This target is a winged helix-turn-helix domain from Bacteroidales, a compact fold of helices and strands best known from DNA-binding proteins. The binder is a small helical protein of 85 residues. Nothing described here has been made or tested in a laboratory: the structures are models, and every effect on binding is a prediction.

Target sequence: MKALTIAENAGRIWRVLEETYTITSTQMMKRLELDDVAMFAAIGWLAREKKIFCCENRGECYISNKRPLDFFSFG

Starting binder sequence: MKKSKGEEIAEEIKEAAEEGSKSFLMLYVAVIFNEADEEEILKNAEELIEELEKAKKELSKESQKKKIQIVIEAIKLLAEEIRSQ

In silico complex, binder last:
């Protein structure tokens, strides 16, 4: 059994987003069998590369590969 | 009054851990890494981790502390990976 790197997990997340466009963080973790730390690290990696957007809705974090020009900032 | 960037971020994460879910805290990790310069992240990662450890001690519930610990461990992994590039 081999531990995946942050970059490998980021790539797995990216491939899912190519299919789903938007997904909740909970659904992503379940689909890829990622634990909390691995998921948080991979999301940080993708955010650093400016490849994803995250938002919160009713207590759930949504992850998307599409950047709205009018709504760029997280804060 | 002077607050470092790390202190401000740790305070926000502490408040989110008190009120939010693990999913909500993931948003803050994404925000940190999206908005910060890579050099700034590396320079400040140790400070941010130290401030998060302090924030964890201030929390009253173990579930809240565990949420902060996830963030701490993720930041450590990210910082080490960036340094190893």
């Amino acid at each position: 059994m081999k531990a995946l790197t942050i970059a490998e997990n980021a790539g797995r997340i990216w491939r899912v987003l190519e299919e789903t466009y938007t997904i909740t963080s909970t659904q992503m973790m379940k689909r890829l069998e990622l634990d909390d730390v691995a998921m948080f690290a991979a999301i940080g990696w993708l955010a650093r590369e400016k490849k994803i957007f995250c938002c919160e809705n009713r207590g759930e974090c949504y992850i998307s590969n599409k950047r709205p020009l009018d709504f760029f900032s997280f804060g | 009054m002077k607050k470092s960037k790390g202190e401000e971020i740790a305070e926000e994460i502490k408040e989110a851990a008190e009120e939010g879910s693990k999913s909500f805290l993931m948003l803050y990790v994404a925000v940190i890494f999206n908005e910060a310069d890579e050099e700034e992240i590396l320079k400040n990662a140790e400070e941010l981790i130290e401030e998060l450890e302090k924030a964890k001690k201030e929390l009253s519930k173990e579930s809240q502390k565990k949420k902060i610990q996830i963030v701490i461990e993720a930041i450590k992994l990210l910082a080490e990976e960036i340094r190893s590039q």

The site on the target is mostly greasy, with charges around it. Target helices supply I6, V37, M39, F40, A41, I43, G44 and W45, along with the charged residues D36 and R48. Target strands add C54, C55, E56 and C61.

The binder covers this surface mainly with helices 2 and 4. On helix 2, M26 lies against S25, M39, F40 and I43, while L27 covers C54 and C55. On helix 4, L78 lies against I6, A41, G44 and W45. Two salt bridges flank the greasy center: binder K22 with target D36, and binder E38, on helix 3, with target R48.

Each variant below changes the running best, and its substitutions are kept only if the prediction improves. Before reading on, try guessing each result from the chemistry.

### E73P + L78K

This variant changes two helix 4 residues, and together the substitutions are predicted to weaken binding sharply. Before the change, E73 touches target V37 and L78 covers I6, A41, G44 and W45. Afterward, the model finds no dependable placement for either residue. Proline tends to disrupt helices and lysine puts a charge where a greasy side chain sat, so either could plausibly do harm; the pair cannot say which matters more. The running best is unchanged.

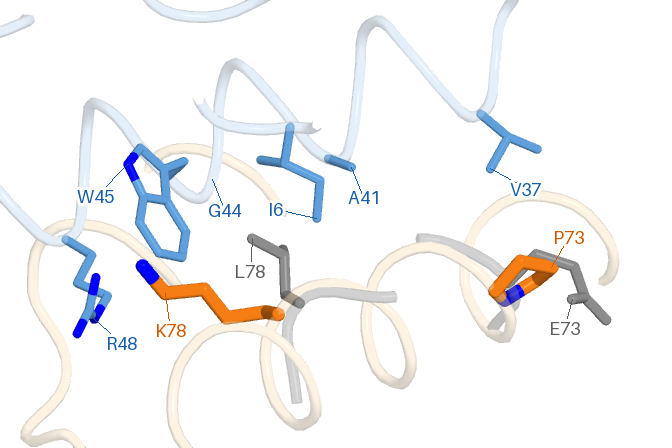
Close-up of E73P + L78K laid onto the earlier pose, near target I6, A41 and W45, with the old side chains gray, the new ones orange and the target blue. Dashes in these pictures mark polar contacts in a single prediction; the text goes by what most predictions agree on, which may be fewer bonds.

### V71P + A74G

Again both substitutions fall on helix 4, and the variant comes out behind in the prediction. P71 still touches target F40, as V71 did, but G74 has only glancing contact where A74 lay against F40 and A41. Farther away, F33 loses G44 and R48, and N34 loses its side-chain hydrogen bond to the backbone of A47. Both proline and glycine are poor helix formers, which may explain the wider losses. The starting design remains the running best.

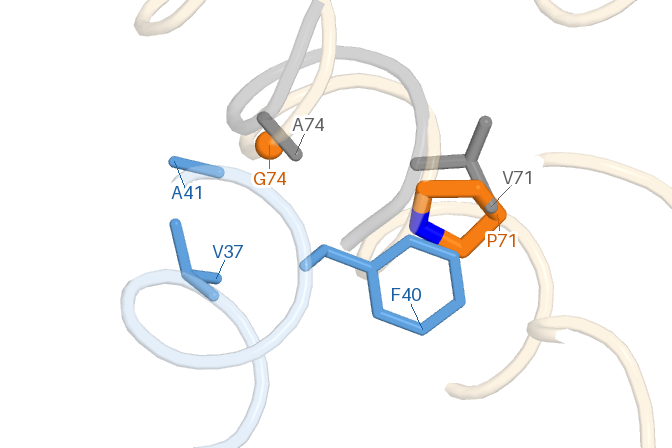
Close-up of V71P + A74G beside target V37, F40 and A41.

### M26N + E38K

Predicted affinity falls with this pair, and the binder shifts on the target. M26 gives up its contacts with S25, M39, F40 and I43, and N26 only grazes C54, C55 and C61. At position 38, the salt bridge to target R48 disappears and K38 finds no steady partner. A likely reason is that a polar side chain replaces a greasy one while a positive charge now faces another, though the two effects are not separated. Neither substitution is carried forward.

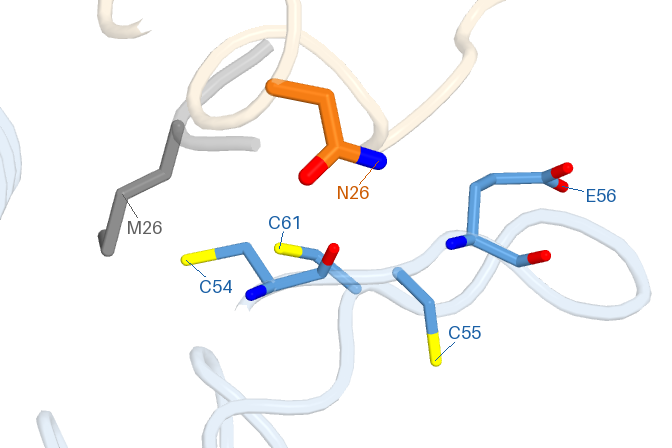
Close-up of M26N, with the old binder laid onto the new pose, near target C54, C55, E56 and C61.

### A74M

This single substitution on helix 4 is predicted to weaken binding by a large margin. M74 touches the same two target residues as A74, F40 and A41, so its own contacts don't reveal the problem. The losses are on helix 2: L25 comes away from F40, and M26 from S25 and M39. Methionine is much larger than alanine, and it may be crowding its surroundings. A74 stays in the running best.

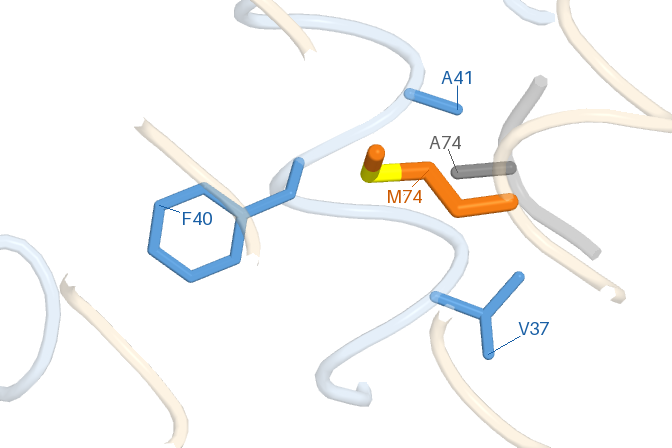
Close-up of A74M near target V37, F40 and A41.

### M26F

Here an aromatic ring replaces a flexible side chain in the middle of helix 2, and predicted affinity decreases. F26 is hardly idle: it touches target S25, M29, M39, F40 and C61, though no longer I43. S23 even gains a side-chain hydrogen bond to the backbone of G59. However, F33 and E38 lose their packing against R48, and N34 its hydrogen bond to the A47 backbone. Perhaps the rigid ring suits this spot less well than methionine. M26 is retained.

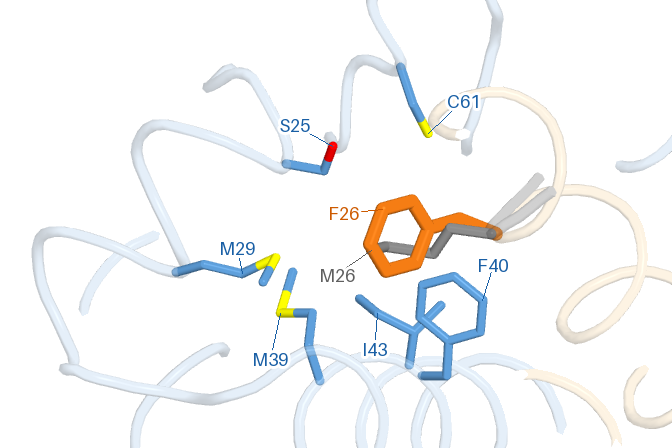
Close-up of M26F among target S25, M39, F40, I43 and C61.

### E38D

This variant shortens an acidic side chain on helix 3, and it comes out ahead in the prediction. D38 keeps the salt bridge to target R48 but loses the packing that E38 had against it. Elsewhere the changes are mixed: M26 reaches C61 and I63 and N34 touches K50, while A30 loses C54, F33 loses R48 and N34 loses its hydrogen bond to A47. The negative charge is preserved, but the contacts don't settle why the shorter acid does better. E38D joins the running best.

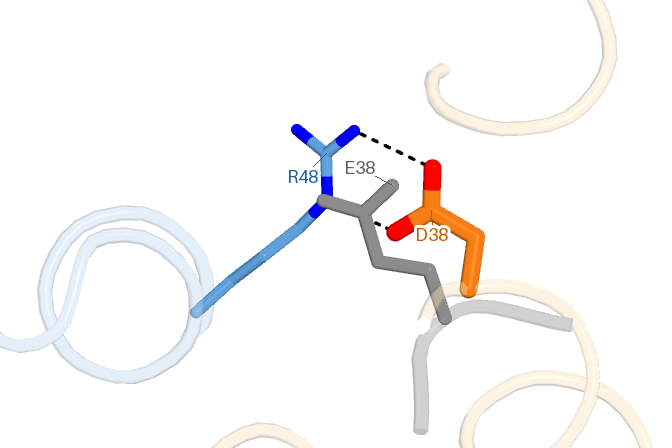
Close-up of E38D beside target R48.

### F24V + F33Y

Two aromatic positions on helix 2 change here, and predicted affinity stays about the same. V24 still touches target E56 and G59, as F24 did. Y33 keeps G44 and adds R48. S23 gains a hydrogen bond to S25 and contact with E60, but N34 loses its packing on K50 and E35 its backbone hydrogen bond to that residue. The gains and losses may simply offset each other. With no advantage, the pair is not adopted.

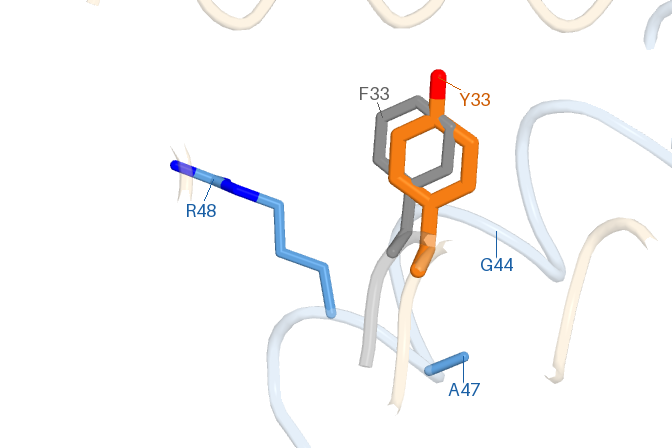
Close-up of F33Y near target G44, A47 and R48.

### K22Y

This substitution, near the start of helix 2, is predicted to weaken binding. K22 has a salt bridge with target D36; Y22 replaces it with a neutral hydrogen bond to the same residue and adds contact with F40. S23 also gains E60 and C61. Against that, M26 loses I63 and L27 loses C55. The bulk of tyrosine may disturb these neighbors, although the contacts alone don't prove it. K22 remains.

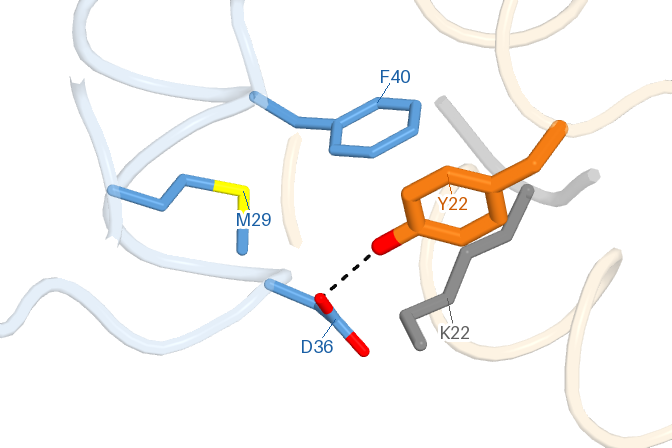
Close-up of K22Y near target M29, D36 and F40.

### M26I + L77I

One substitution sits on helix 2 and the other on helix 4, and the variant falls behind the running best in the prediction. M26 has been touching S25, M39, F40, I43, C61 and I63; I26 keeps only C61. I77, by contrast, packs against I6 and A41, where L77 made only light contact. Isoleucine is shorter and stiffer than methionine, which could explain the lost reach at position 26, but the pair leaves each share of the result open. Both are dropped.

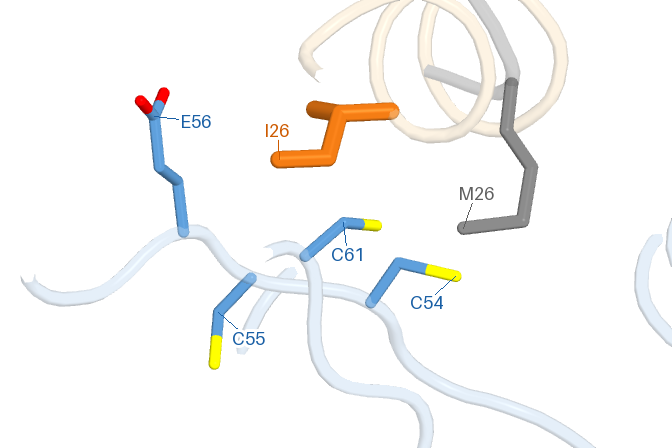
Close-up of M26I, with the old binder laid onto the new pose, near target C54, C55, E56 and C61.

### D38T + L78F

With this pair, predicted affinity drops a long way. T38 has no charge to offer target R48 and makes no steady contact, so the salt bridge is gone. F78 still touches I6 and W45 and adds R48, but loses A41 and G44. On helix 2, F24 comes away from E56, and M26 from S25 and M39. Lost charge and added bulk are both reasonable suspects, and this variant cannot divide the blame. D38 and L78 stay.

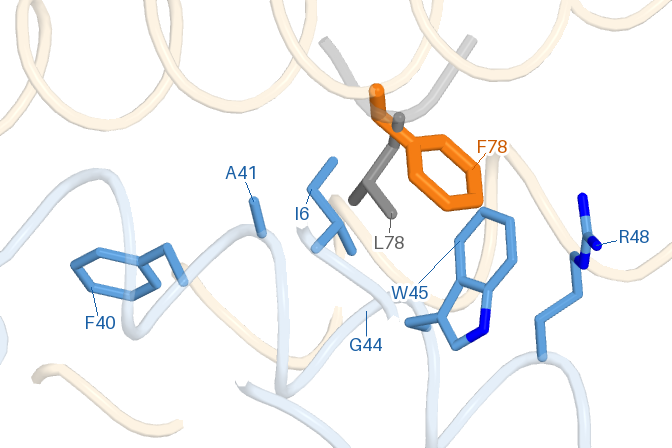
Close-up of L78F near target I6, A41, G44, W45 and R48.

### K22L + L25M

The prediction shows essentially no change for this helix 2 pair. L22 gives up the salt bridge with target D36 and packs against F40 instead, while M25 stays on F40 just as L25 did. S23 gains E60 and C61; M26 loses I63. Greasy contact may be making up for the lost charge pair, or one substitution may be masking the other. The running best keeps K22 and L25.

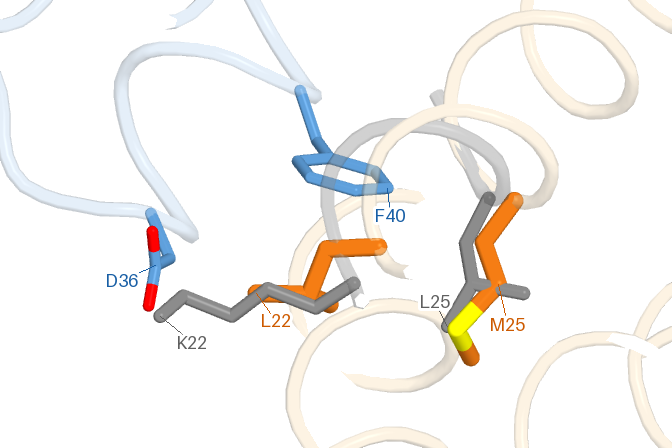
Close-up of K22L + L25M near target D36 and F40.

### A30V + E81K

Changing one residue on helix 2 and another on helix 4, this variant is predicted to strengthen binding. A30 only brushes target I43, A47 and C54, whereas V30 packs against A47 and C54. K81 keeps the contact E81 had with W45 and adds I6. N34 loses A47 and I41 loses R48. Valine's extra greasy surface is a plausible contributor, and lysine's positive charge can suit an aromatic ring, but the gain belongs to the pair. Both substitutions enter the running best.

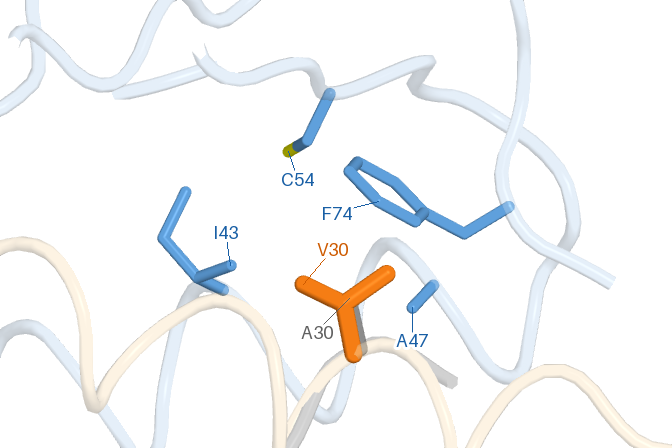
Close-up of A30V near target I43, A47, C54 and F74.

### L25I + V30A

This variant returns position 30 to alanine and also alters L25, and predicted affinity decreases. A30 keeps C54 but loses A47, although N34 picks up A47 in its place. I25 still packs against F40, while V29 loses that residue. Less greasy surface at position 30 may play a part; the change at 25 prevents a firm conclusion. The running best keeps L25 and V30.

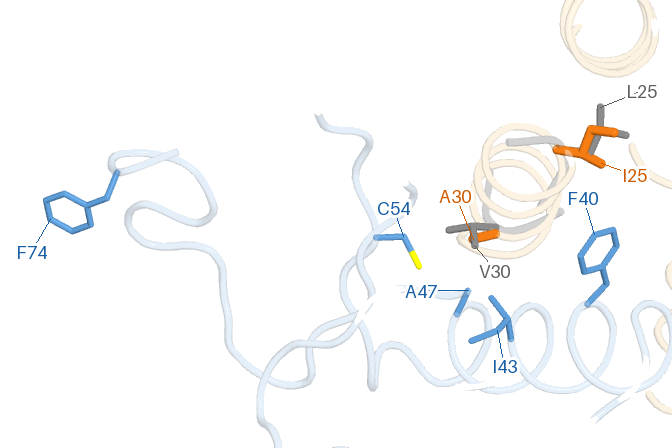
Close-up of L25I + V30A near target F40, I43, A47 and C54.

### V29F

On its own, this larger helix 2 side chain comes out behind in the prediction. F29 keeps target F40 and adds G44. N34 gains a side-chain hydrogen bond to the A47 backbone and a backbone hydrogen bond to K50, and I41 gains R48. In exchange, F33 loses a backbone-to-backbone hydrogen bond with R48, and E35 a backbone hydrogen bond to K50. This balance doesn't explain the result, though the ring may be a tight fit. V29 is kept.

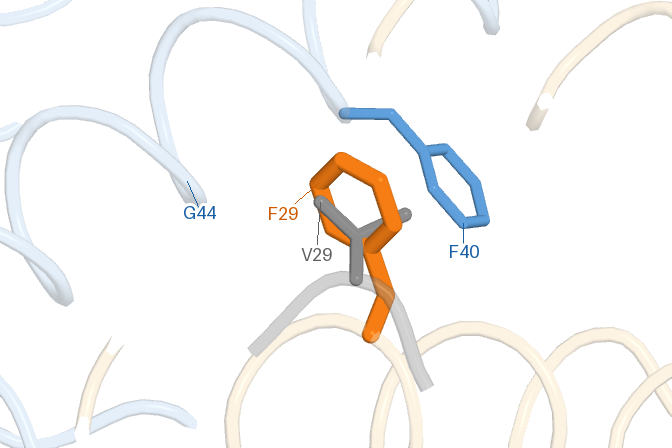
Close-up of V29F beside target F40 and G44.

### L25I + L27I

Both leucines on helix 2 become isoleucine, and the variant is predicted to weaken binding. I25 holds on to target F40. I27 keeps C54, C55 and E56 but loses C61. The side chains are equally greasy, so their different branching may matter, and which position counts more is unresolved. The leucines remain in the running best.

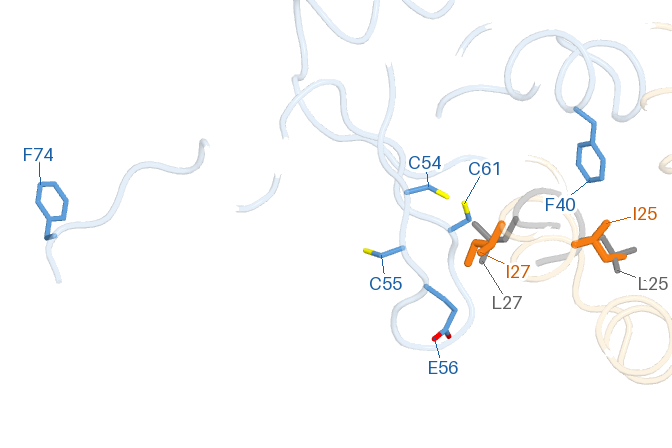
Close-up of L25I + L27I near target F40, C54, C55, E56 and C61.

### V29F + K81E

This variant combines the larger ring at 29 with a return to glutamate at 81, and predicted affinity falls. F29 again touches F40 and G44, and E81 touches I6 and W45 just as K81 did. K22 gains F40, and V30 gains I43 and I52; F33 and E35 lose backbone hydrogen bonds to R48 and K50. Since V29F alone also falls behind, the cost of K81E can't be read from this pair. Neither is adopted.

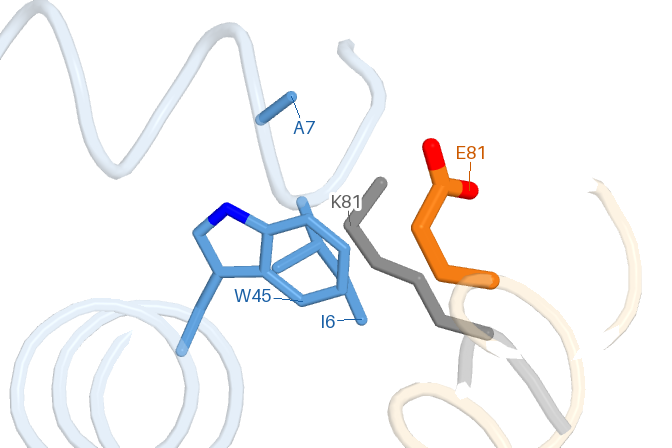
Close-up of K81E near target I6, A7 and W45.

### M26E + K81L

The two substitutions span helices 2 and 4, and the variant is predicted to weaken binding. E26 touches C55 and forms a side-chain hydrogen bond to the backbone of E56, but loses all six residues that M26 covered. L81 keeps I6 and W45 and adds A3. K22 also loses its contacts with D36, and L78 loses I6. A negative charge probably suits the greasy center poorly, though K81L may contribute too. M26 and K81 stay.

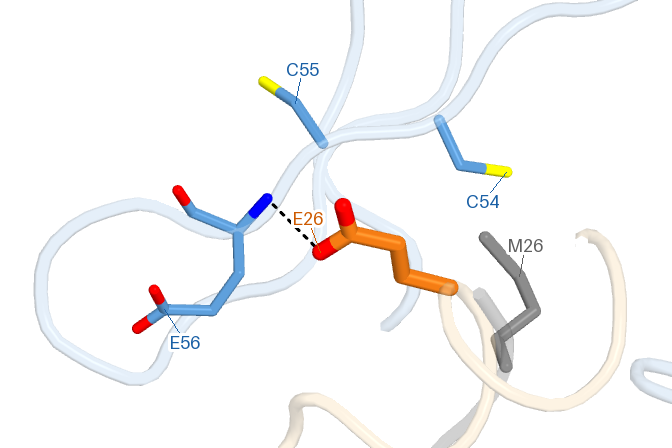
Close-up of M26E, with the old binder laid onto the new pose, near target C54, C55 and E56.

### V29F + L78V

Here the ring at 29 is paired with a smaller side chain at 78, and predicted affinity rises. F29 packs against F40 and G44. V78 keeps A41 and G44 but gives up I6 and W45. F33 gains A47 and R48, and I41 gains R48; K22 loses its packing on D36, M26 loses S25 and V30 loses A47. V29F alone falls behind on this same background, so L78V makes the difference in its presence. Both residues touch G44, and the smaller valine may make room for the ring. The pair joins the running best.

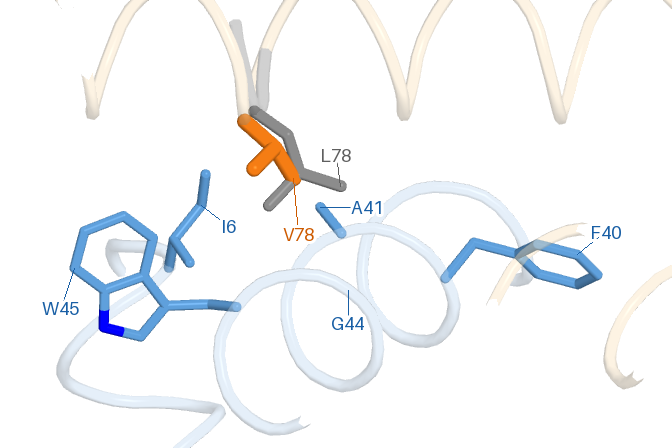
Close-up of L78V near target I6, F40, A41, G44 and W45.

### D38E + E73P

This variant restores glutamate on helix 3 and puts proline on helix 4, and it is predicted to weaken binding greatly. The salt bridge from D38 to target R48 and the contact from E73 to V37 are both lost from view, because the model no longer places either residue dependably. Proline's tendency to break helices is a likely cause, but D38E is not tested separately here. The running best stands.

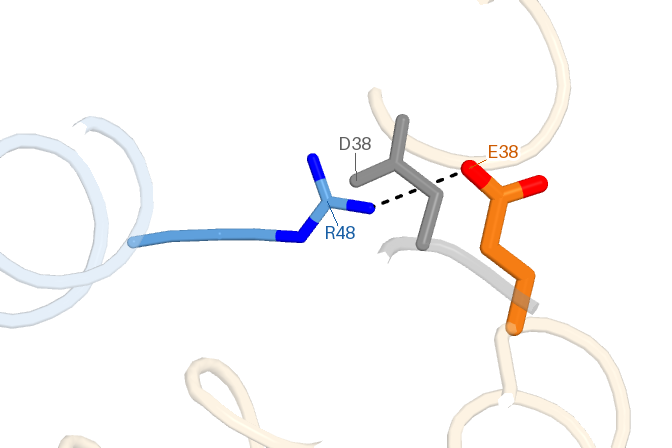
Close-up of D38E beside target R48.

### The final design

The overall best is the running best with V29F, A30V, E38D, L78V and E81K. It comes out far ahead of the starting design in the prediction.

Final binder sequence: MKKSKGEEIAEEIKEAAEEGSKSFLMLYFVVIFNEADDEEILKNAEELIEELEKAKKELSKESQKKKIQIVIEAIKLVAEKIRSQ

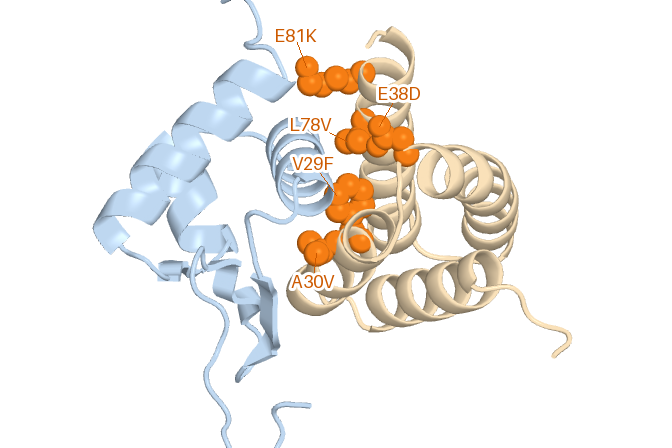
The whole final complex, with the target pale blue, the binder pale orange and the side chains that differ from the start shown as orange spheres.

### What this target wants from a binder

The predictions favor a greasy center on helix 2. Methionine at 26 outlasts asparagine, phenylalanine, isoleucine and glutamate, though only phenylalanine was tried alone. Leucine at 25 and 27 covers F40 and the cysteines; variants with isoleucine there fall behind, always in combination. Valine at 30 is favored over alanine, again only in pairs.

Helix 4 needs attention to size. Alanine at 74 suits its place against F40 and A41, where methionine is strongly disfavored. Positions 29 and 78 are best considered together: phenylalanine at 29 does well only beside valine at 78. Lysine at 81, near I6 and W45, belongs to a favorable pair, but its own value is unproven.

Around the edge, an acid at 38 pairs with R48, and aspartate is predicted to do better than glutamate. Lysine at 22 pairs with D36, yet that salt bridge may not be essential, since leucine there, alongside L25M, leaves the prediction level. Positions 24 and 33 also seem tolerant of the changes tried together.

What the predictions advise against is proline within helix 4, charge or polarity in the greasy center, and extra bulk without room for it. They also show that a new contact is no guarantee of a better design.